# Mutating a minibinder against NIF3

The target is bacterial NGG1p interacting factor 3 protein (NIF3).

Target sequence: MYKICVMVPSPFLEPVKNAMFIAGAGRYGQYDCCCWQTLGTGQFRPLEGSTPFSGKSGEVHREETWKVEMICEKRFLKQVVQALRQAHPYEIPAFDLYPVKLSDPEE

Starting binder sequence: SEEKKQFKISILKEGIKITKRRYAKARAEIKKDPNNEDARRRAYILAVVLSTLLKLLAEYQNQ

Backbone model:
Amino acid sequence: MYKICVMVPSPFLEPVKNAMFIAGAGRYGQYDCCCWQTLGTGQFRPLEGSTPFSGKSGEVHREETWKVEMICEKRFLKQVVQALRQAHPYEIPAFDLYPVKLSDPEE
Amino acid sequence: SEEKKQFKISILKEGIKITKRRYAKARAEIKKDPNNEDARRRAYILAVVLSTLLKLLAEYQNQ
Repeated sequence: MYKICVMVPSPFLEPVKNAMFIAGAGRYGQYDCCCWQTLGTGQFRPLEGSTPFSGKSGEVHREETWKVEMICEKRFLKQVVQALRQAHPYEIPAFDLYPVKLSDPEE
Repeated sequence: SEEKKQFKISILKEGIKITKRRYAKARAEIKKDPNNEDARRRAYILAVVLSTLLKLLAEYQNQ
């Protein structure tokens, strides 16, 4: 079992979540479309030679960003990562994969 | 603010351009190999993403 944590610019929140759900993330027992999301401010400074989706090389760019967290079974992980890359506006989306043990899903 | 709204509109428009490019690429791959399951899945995801982005853009432009 994995937890996926992806940083999403606010206008792309729902498209990225939906792409991940369709690909198999956020499934837990008898529930699907499971996630957590936290609104915040993301920042980065694109370096020389980068082709950023937003922001300018050499300047700290700040934007309204959601941290989205979803659980994902290993068997879906590759296709979920592919789906989030397709939906996310950045060529290199900021996301992390964590191996996790869930609390017991027993009823 | 109006500046934040126009920024969101501008990044939605860029996202739509990117999504259209990715969709066209996936469609071309399907044309070359109709049994390419990976390209078919990508095209499906991208069509859903594009539809959602167009709807969001229209909503922001009507505010």

All structures and outcomes here come from computation, not from experiment.

## Around target F53 and P15

Trial 1 makes E14->M in the binder's first helix, and the predicted grip on the target neither tightens nor loosens. Methionine rests against target F53 just as glutamate does, which suggests that this contact needs no charge. The starting design remains the baseline, the best design so far.

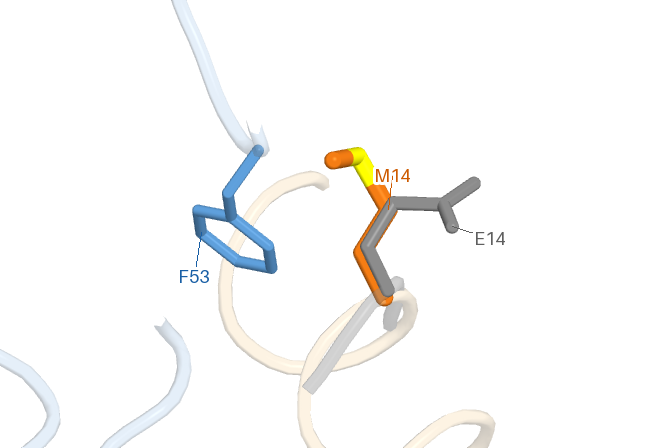
E14->M beside target F53, with the old side chain gray, the new one orange and the target blue. Only one of the repeated predictions is pictured each time, with dashes for its possible hydrogen bonds; some don't hold up in repeat predictions, and the text doesn't count them.

Trial 2 makes T52->L in the second helix, and the variant is predicted to bind better than the baseline. Threonine touches target P15, whereas the longer leucine also reaches target N18, plausibly covering more of that helix. Binder V49 also gains contact with target P15, and binder L56 shifts from there to target P11. The mutation is kept.

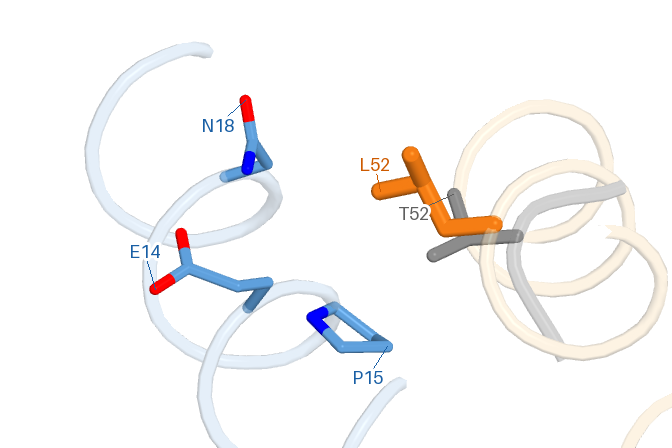
T52->L with target E14, P15 and N18.

With I11->Q in trial 3, modelled engagement with the target likely intensifies. Glutamine gives up isoleucine's contact with target P11 but still lies against target F12 and F53, and its amide adds hydrogen bonds to target S54 and E63. This first-helix site seems to reward a polar tip beside the aromatic rings. Q11 joins the baseline.

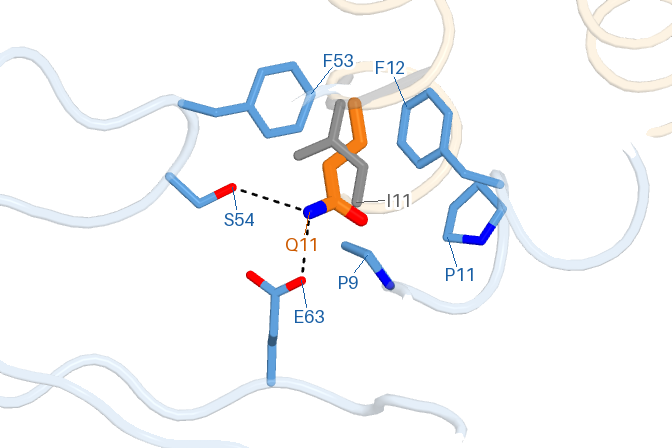
I11->Q among target P9, P11, F12, F53, S54 and E63.

After K8->R + E14->K in trial 4, computed affinity stands level with that of the baseline. Arginine preserves lysine's packing on target P11 and its salt bridge to target E64. Binder K14 adds a hydrogen bond to the backbone of target F53, while binder Q11 loses its bond to target S54. Neither mutation is kept.

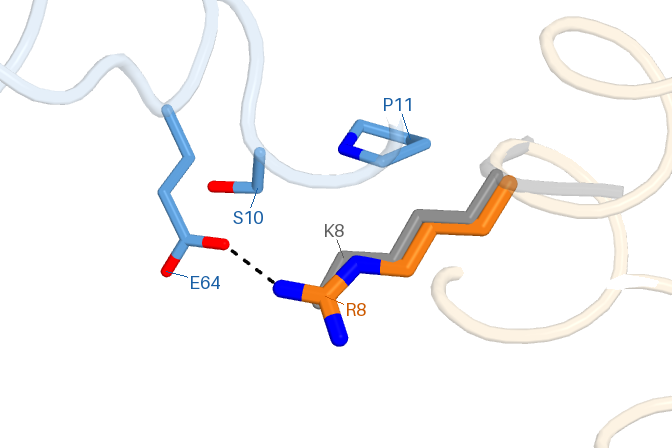
K8->R with target S10, P11 and E64.

## Around target Q86 and I22

Trial 5 pairs G15->M + R22->K, and there is reason to expect far weaker binding. In the baseline, G15 only grazes target F12 and F53, while R22 hydrogen bonds to the backbone of target R85, Q86 and H88. The variant cannot be placed reliably on the target, so contacts cannot apportion the loss. The pair is discarded.

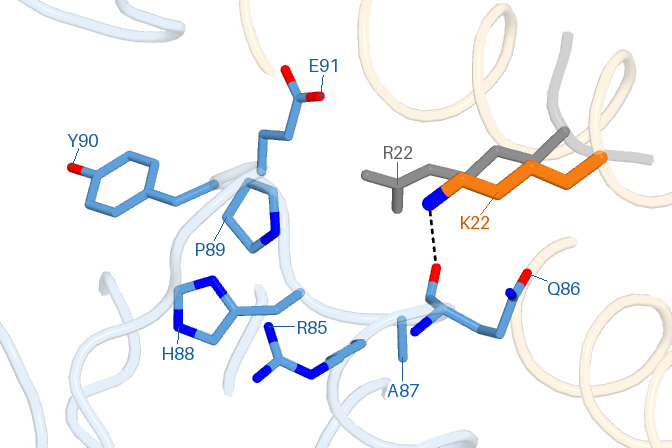
R22->K beside the target segment from R85 to E91.

Trial 6, R42->K, leaves the predicted grip no tighter or looser. Lysine retains the positive charge and the second helix's contact with target Q86, and also touches target Q82. The two long, basic side chains appear interchangeable here, and R42 stays.

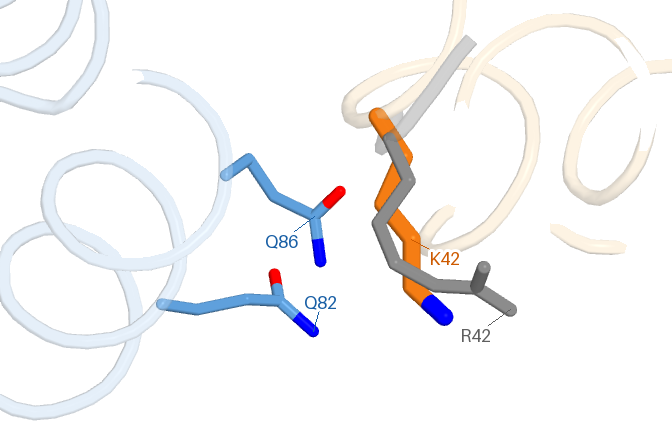
R42->K with target Q82 and Q86.

Trial 7 makes G15->M alone, and according to the prediction it binds far worse than the baseline. Methionine reaches target F12, A87, H88 and P89, but hydrogen bonds from binder Q11 to target E63 and from binder R22 to target H88 disappear. Glycine probably allows a close approach that a bulky side chain obstructs. G15 stays. This mutation could account for the loss in trial 5, leaving the effect of R22->K unknown.

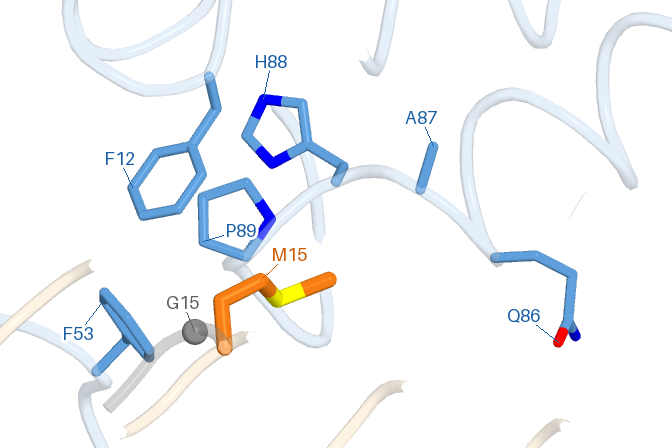
G15->M among target F12, F53 and Q86 to P89.

With V48->F in trial 8, modelled engagement likely remains steady. The ring keeps valine's contact with target I22 and extends to target N18, but binder L52 loses that same N18. One contact may simply replace another, and the baseline is unchanged.

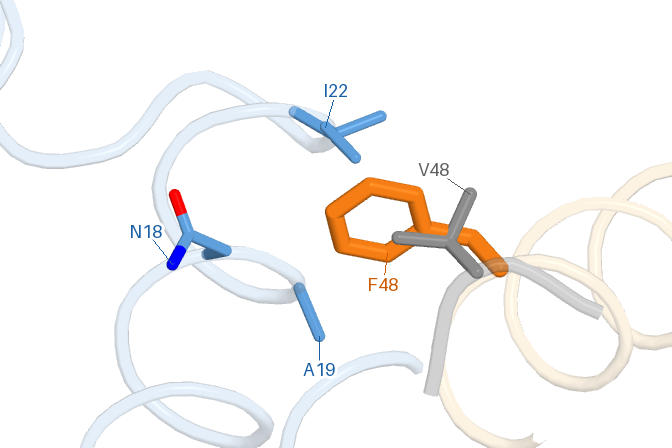
V48->F with target N18, A19 and I22.

## Around target P11 and F12

After Q11->W in trial 9, predicted affinity falls far below that of the baseline. Tryptophan spreads across target P9, P11, F12, F53, S54 and E63, yet makes neither of glutamine's hydrogen bonds. Broader contact seems a poor substitute for matched polar partners, so Q11 is retained.

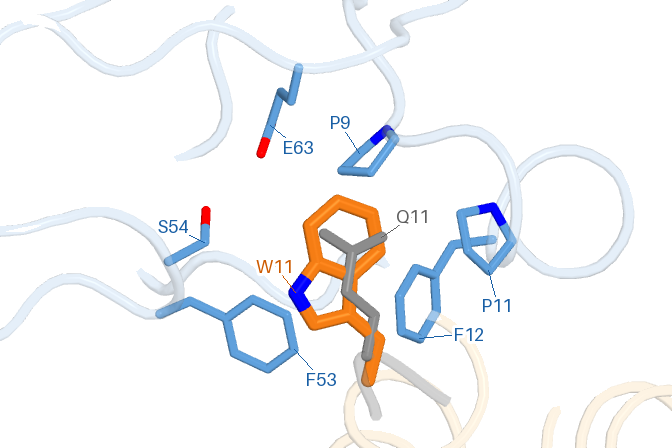
Q11->W among target P9, P11, F12, F53, S54 and E63.

Trial 10 makes L12->K, which is expected to weaken binding greatly. Leucine sits against the nonpolar ring of target P11, where a charged group could shed water without finding a partner. This is only an inference, because the variant yields no dependable bound structure. L12 stays.

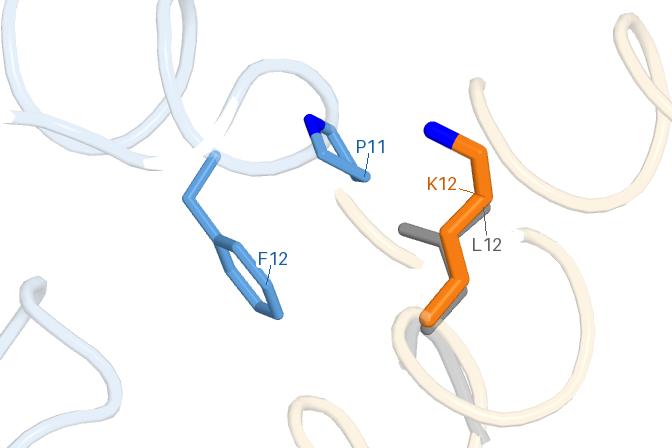
L12->K laid onto the earlier design's pose, with target P11 and F12.

Trial 11 combines K8->Y + L56->I, and the predicted grip tightens. Tyrosine keeps the packing against target P11 and hydrogen bonds to target E64, while binder K4 takes over the salt bridge. At binder position 56, isoleucine meets target P15 where leucine meets target P11. This trial alone cannot divide the credit, and both mutations enter the baseline.

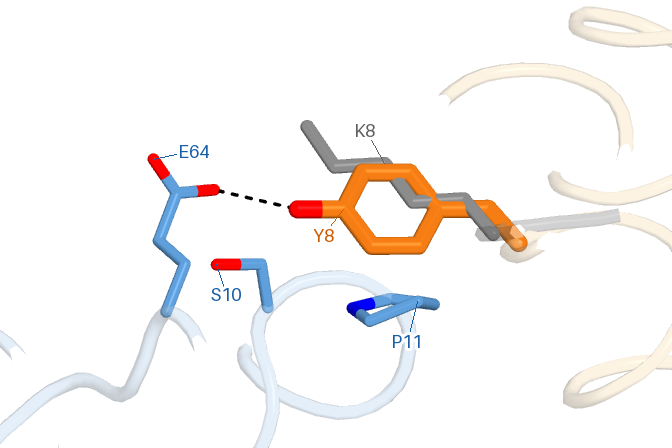
K8->Y with target S10, P11 and E64.

## Along both binder helices

Trial 12 makes R22->G, and the variant is predicted to bind far worse than the baseline. Glycine holds no lasting contact, forfeiting arginine's packing on target Q86 and its hydrogen bonds to the backbone of target R85, Q86 and H88. A guanidinium group can donate to several carbonyls at once, which probably makes it an anchor here. R22 is retained.

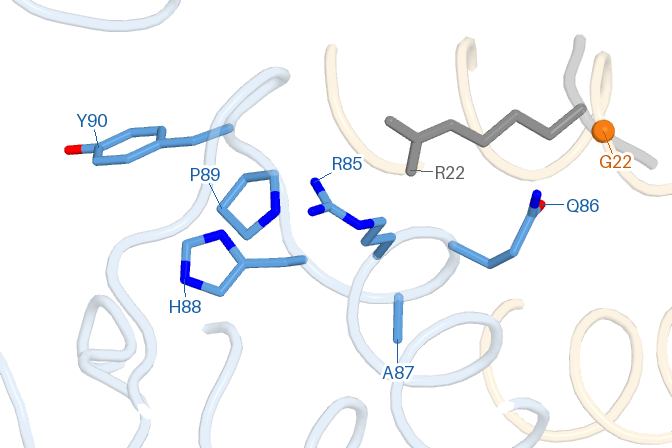
R22->G beside the target segment from R85 to Y90.

With Y8->K in trial 13, modelled engagement likely holds steady. Lysine still lies on target P11 and reclaims the salt bridge to target E64 from binder K4. Y8 stays, but because undoing it costs nothing evident, L56->I is the likelier source of the gain in trial 11.

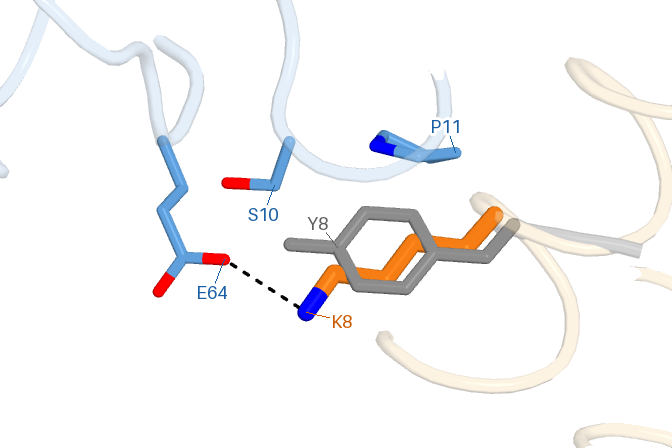
Y8->K with target S10, P11 and E64.

After L46->F + I56->L in trial 14, computed affinity stands far below that of the baseline. Phenylalanine still touches target Q86, while binder residue 56 moves from target P15 to P11. On the other helix, binder Q11 loses its hydrogen bonds and binder I18 leaves target F53. The larger ring may shift the whole binder, but its effect is not isolated. Both mutations are dropped.

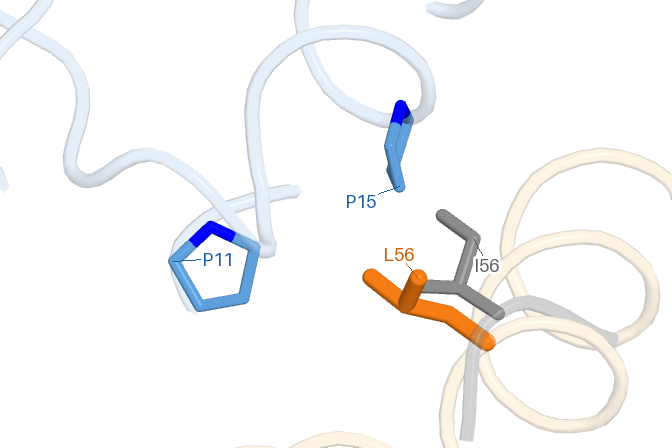
I56->L with target P11 and P15.

Trial 15 makes E14->G, and there is reason to expect neither stronger nor weaker binding. Contact with target F53 nearly vanishes, so this side chain apparently contributes little, consistent with the earlier methionine and lysine variants. The baseline keeps E14.

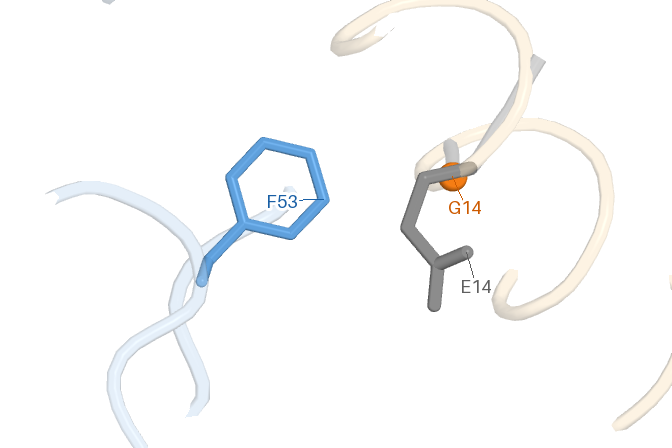
E14->G beside target F53.

## The ends of the binder's second helix

Trial 16 pairs L52->V + I56->L, and the predicted grip loosens. Both new residues touch target P15, but valine trades target N18 for target E14. Binder Q11 also loses its bond to target E63, and binder I45 leaves target A19. Either mutation could contribute, and neither is kept.

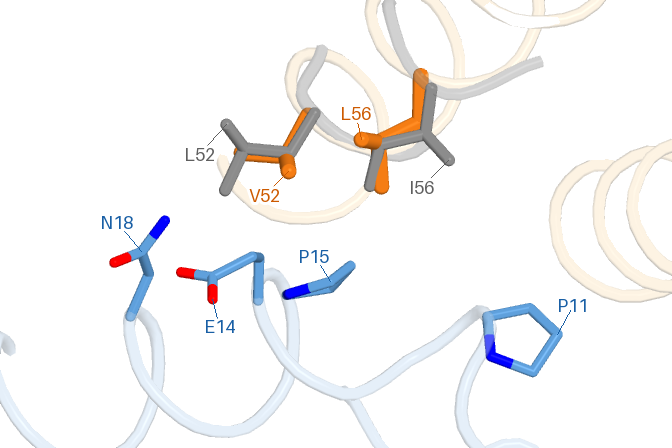
L52->V + I56->L with target P11, E14, P15 and N18.

Trial 17 makes D38->T, which according to the prediction binds no differently from the baseline. Aspartate and threonine both merely brush target Q82, so the position probably lies too near the rim for its charge to matter. D38 stays.

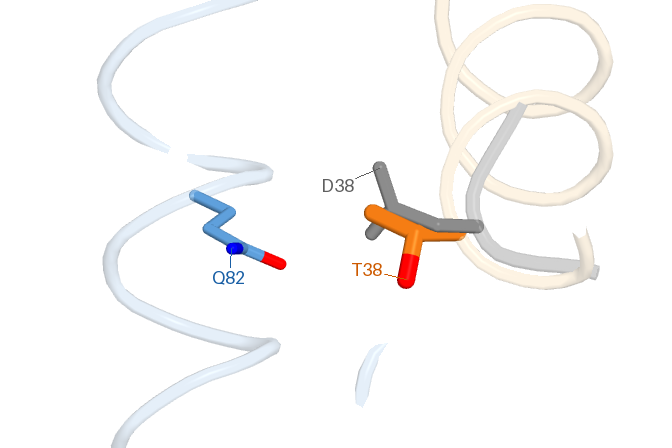
D38->T beside target Q82.

With L52->V alone in trial 18, modelled engagement likely fades. Valine keeps target P15 but loses target N18, much like the starting threonine, which shares its short, beta-branched shape. This mutation could therefore explain the decline in trial 16. L52 is retained.

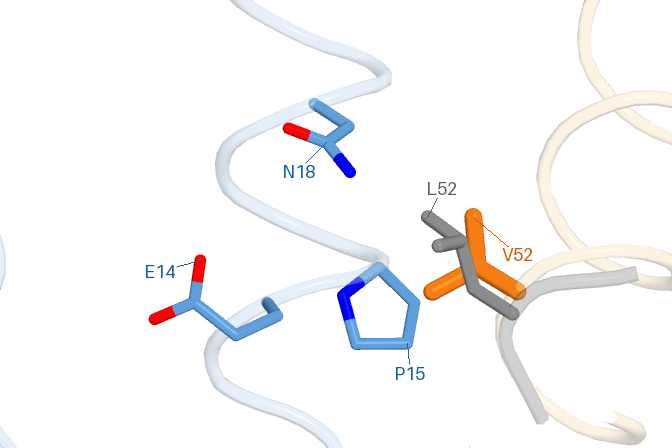
L52->V with target E14, P15 and N18.

After Y8->M + L52->N in trial 19, predicted affinity is level with that of the baseline. Methionine keeps target P11 without bonding to target E64, asparagine keeps target P15 without reaching target N18, and binder Q11 loses its hydrogen bonds. The contacts do not explain the unchanged outcome, and they caution against treating either the N18 contact or those bonds as indispensable. Neither mutation is adopted.

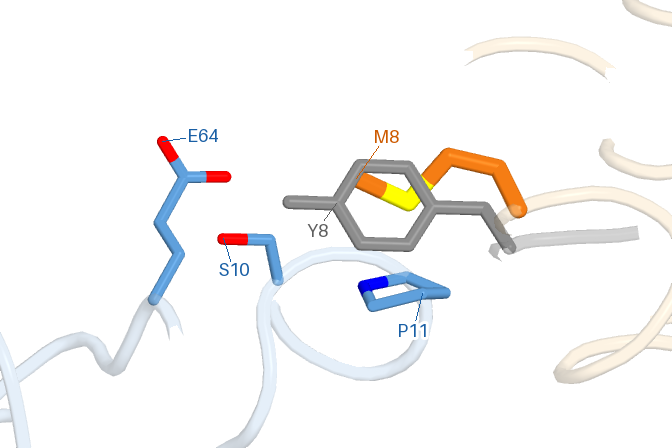
Y8->M with target S10, P11 and E64.

## The whole interface

The best design carries K8->Y + I11->Q + T52->L + L56->I. It is predicted to bind far better than the start, and its interface is modelled with confidence.

Final binder sequence: SEEKKQFYISQLKEGIKITKRRYAKARAEIKKDPNNEDARRRAYILAVVLSLLLKILAEYQNQ

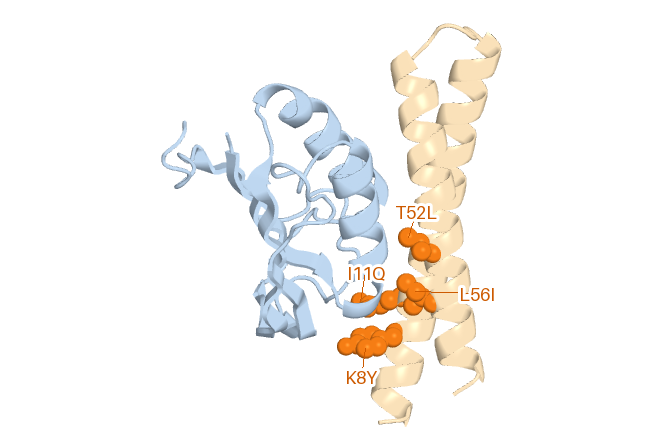
The final complex, with the target pale blue, the binder pale orange and side chains that differ from the start as orange spheres.

On the binder's first helix, the predictions favor arginine at 22 to bond with the target backbone at R85, Q86 and H88, and leucine at 12 against target P11. They favor glutamine at 11, packing on target F12 and F53 while reaching target S54 and E63, and glycine at 15, where space appears tight.

On the second helix, they favor aliphatic side chains around target P15: leucine over threonine or valine at 52, and probably isoleucine over leucine at 56. Asparagine at 52 is tolerated, at least alongside M8. Binder Y44, I45, V49 and L53 extend this packing face, although no trial varies them. Binder positions 8, 14, 38, 42 and 48 accept the alternatives tried with little predicted effect.

The predictions argue against bulk at binder position 15, tryptophan at 11, lysine at 12, removing the side chain of R22, and pairing F46 with L56. Throughout, they favor side chains that fit the available space and polarity over those that simply touch more of the target.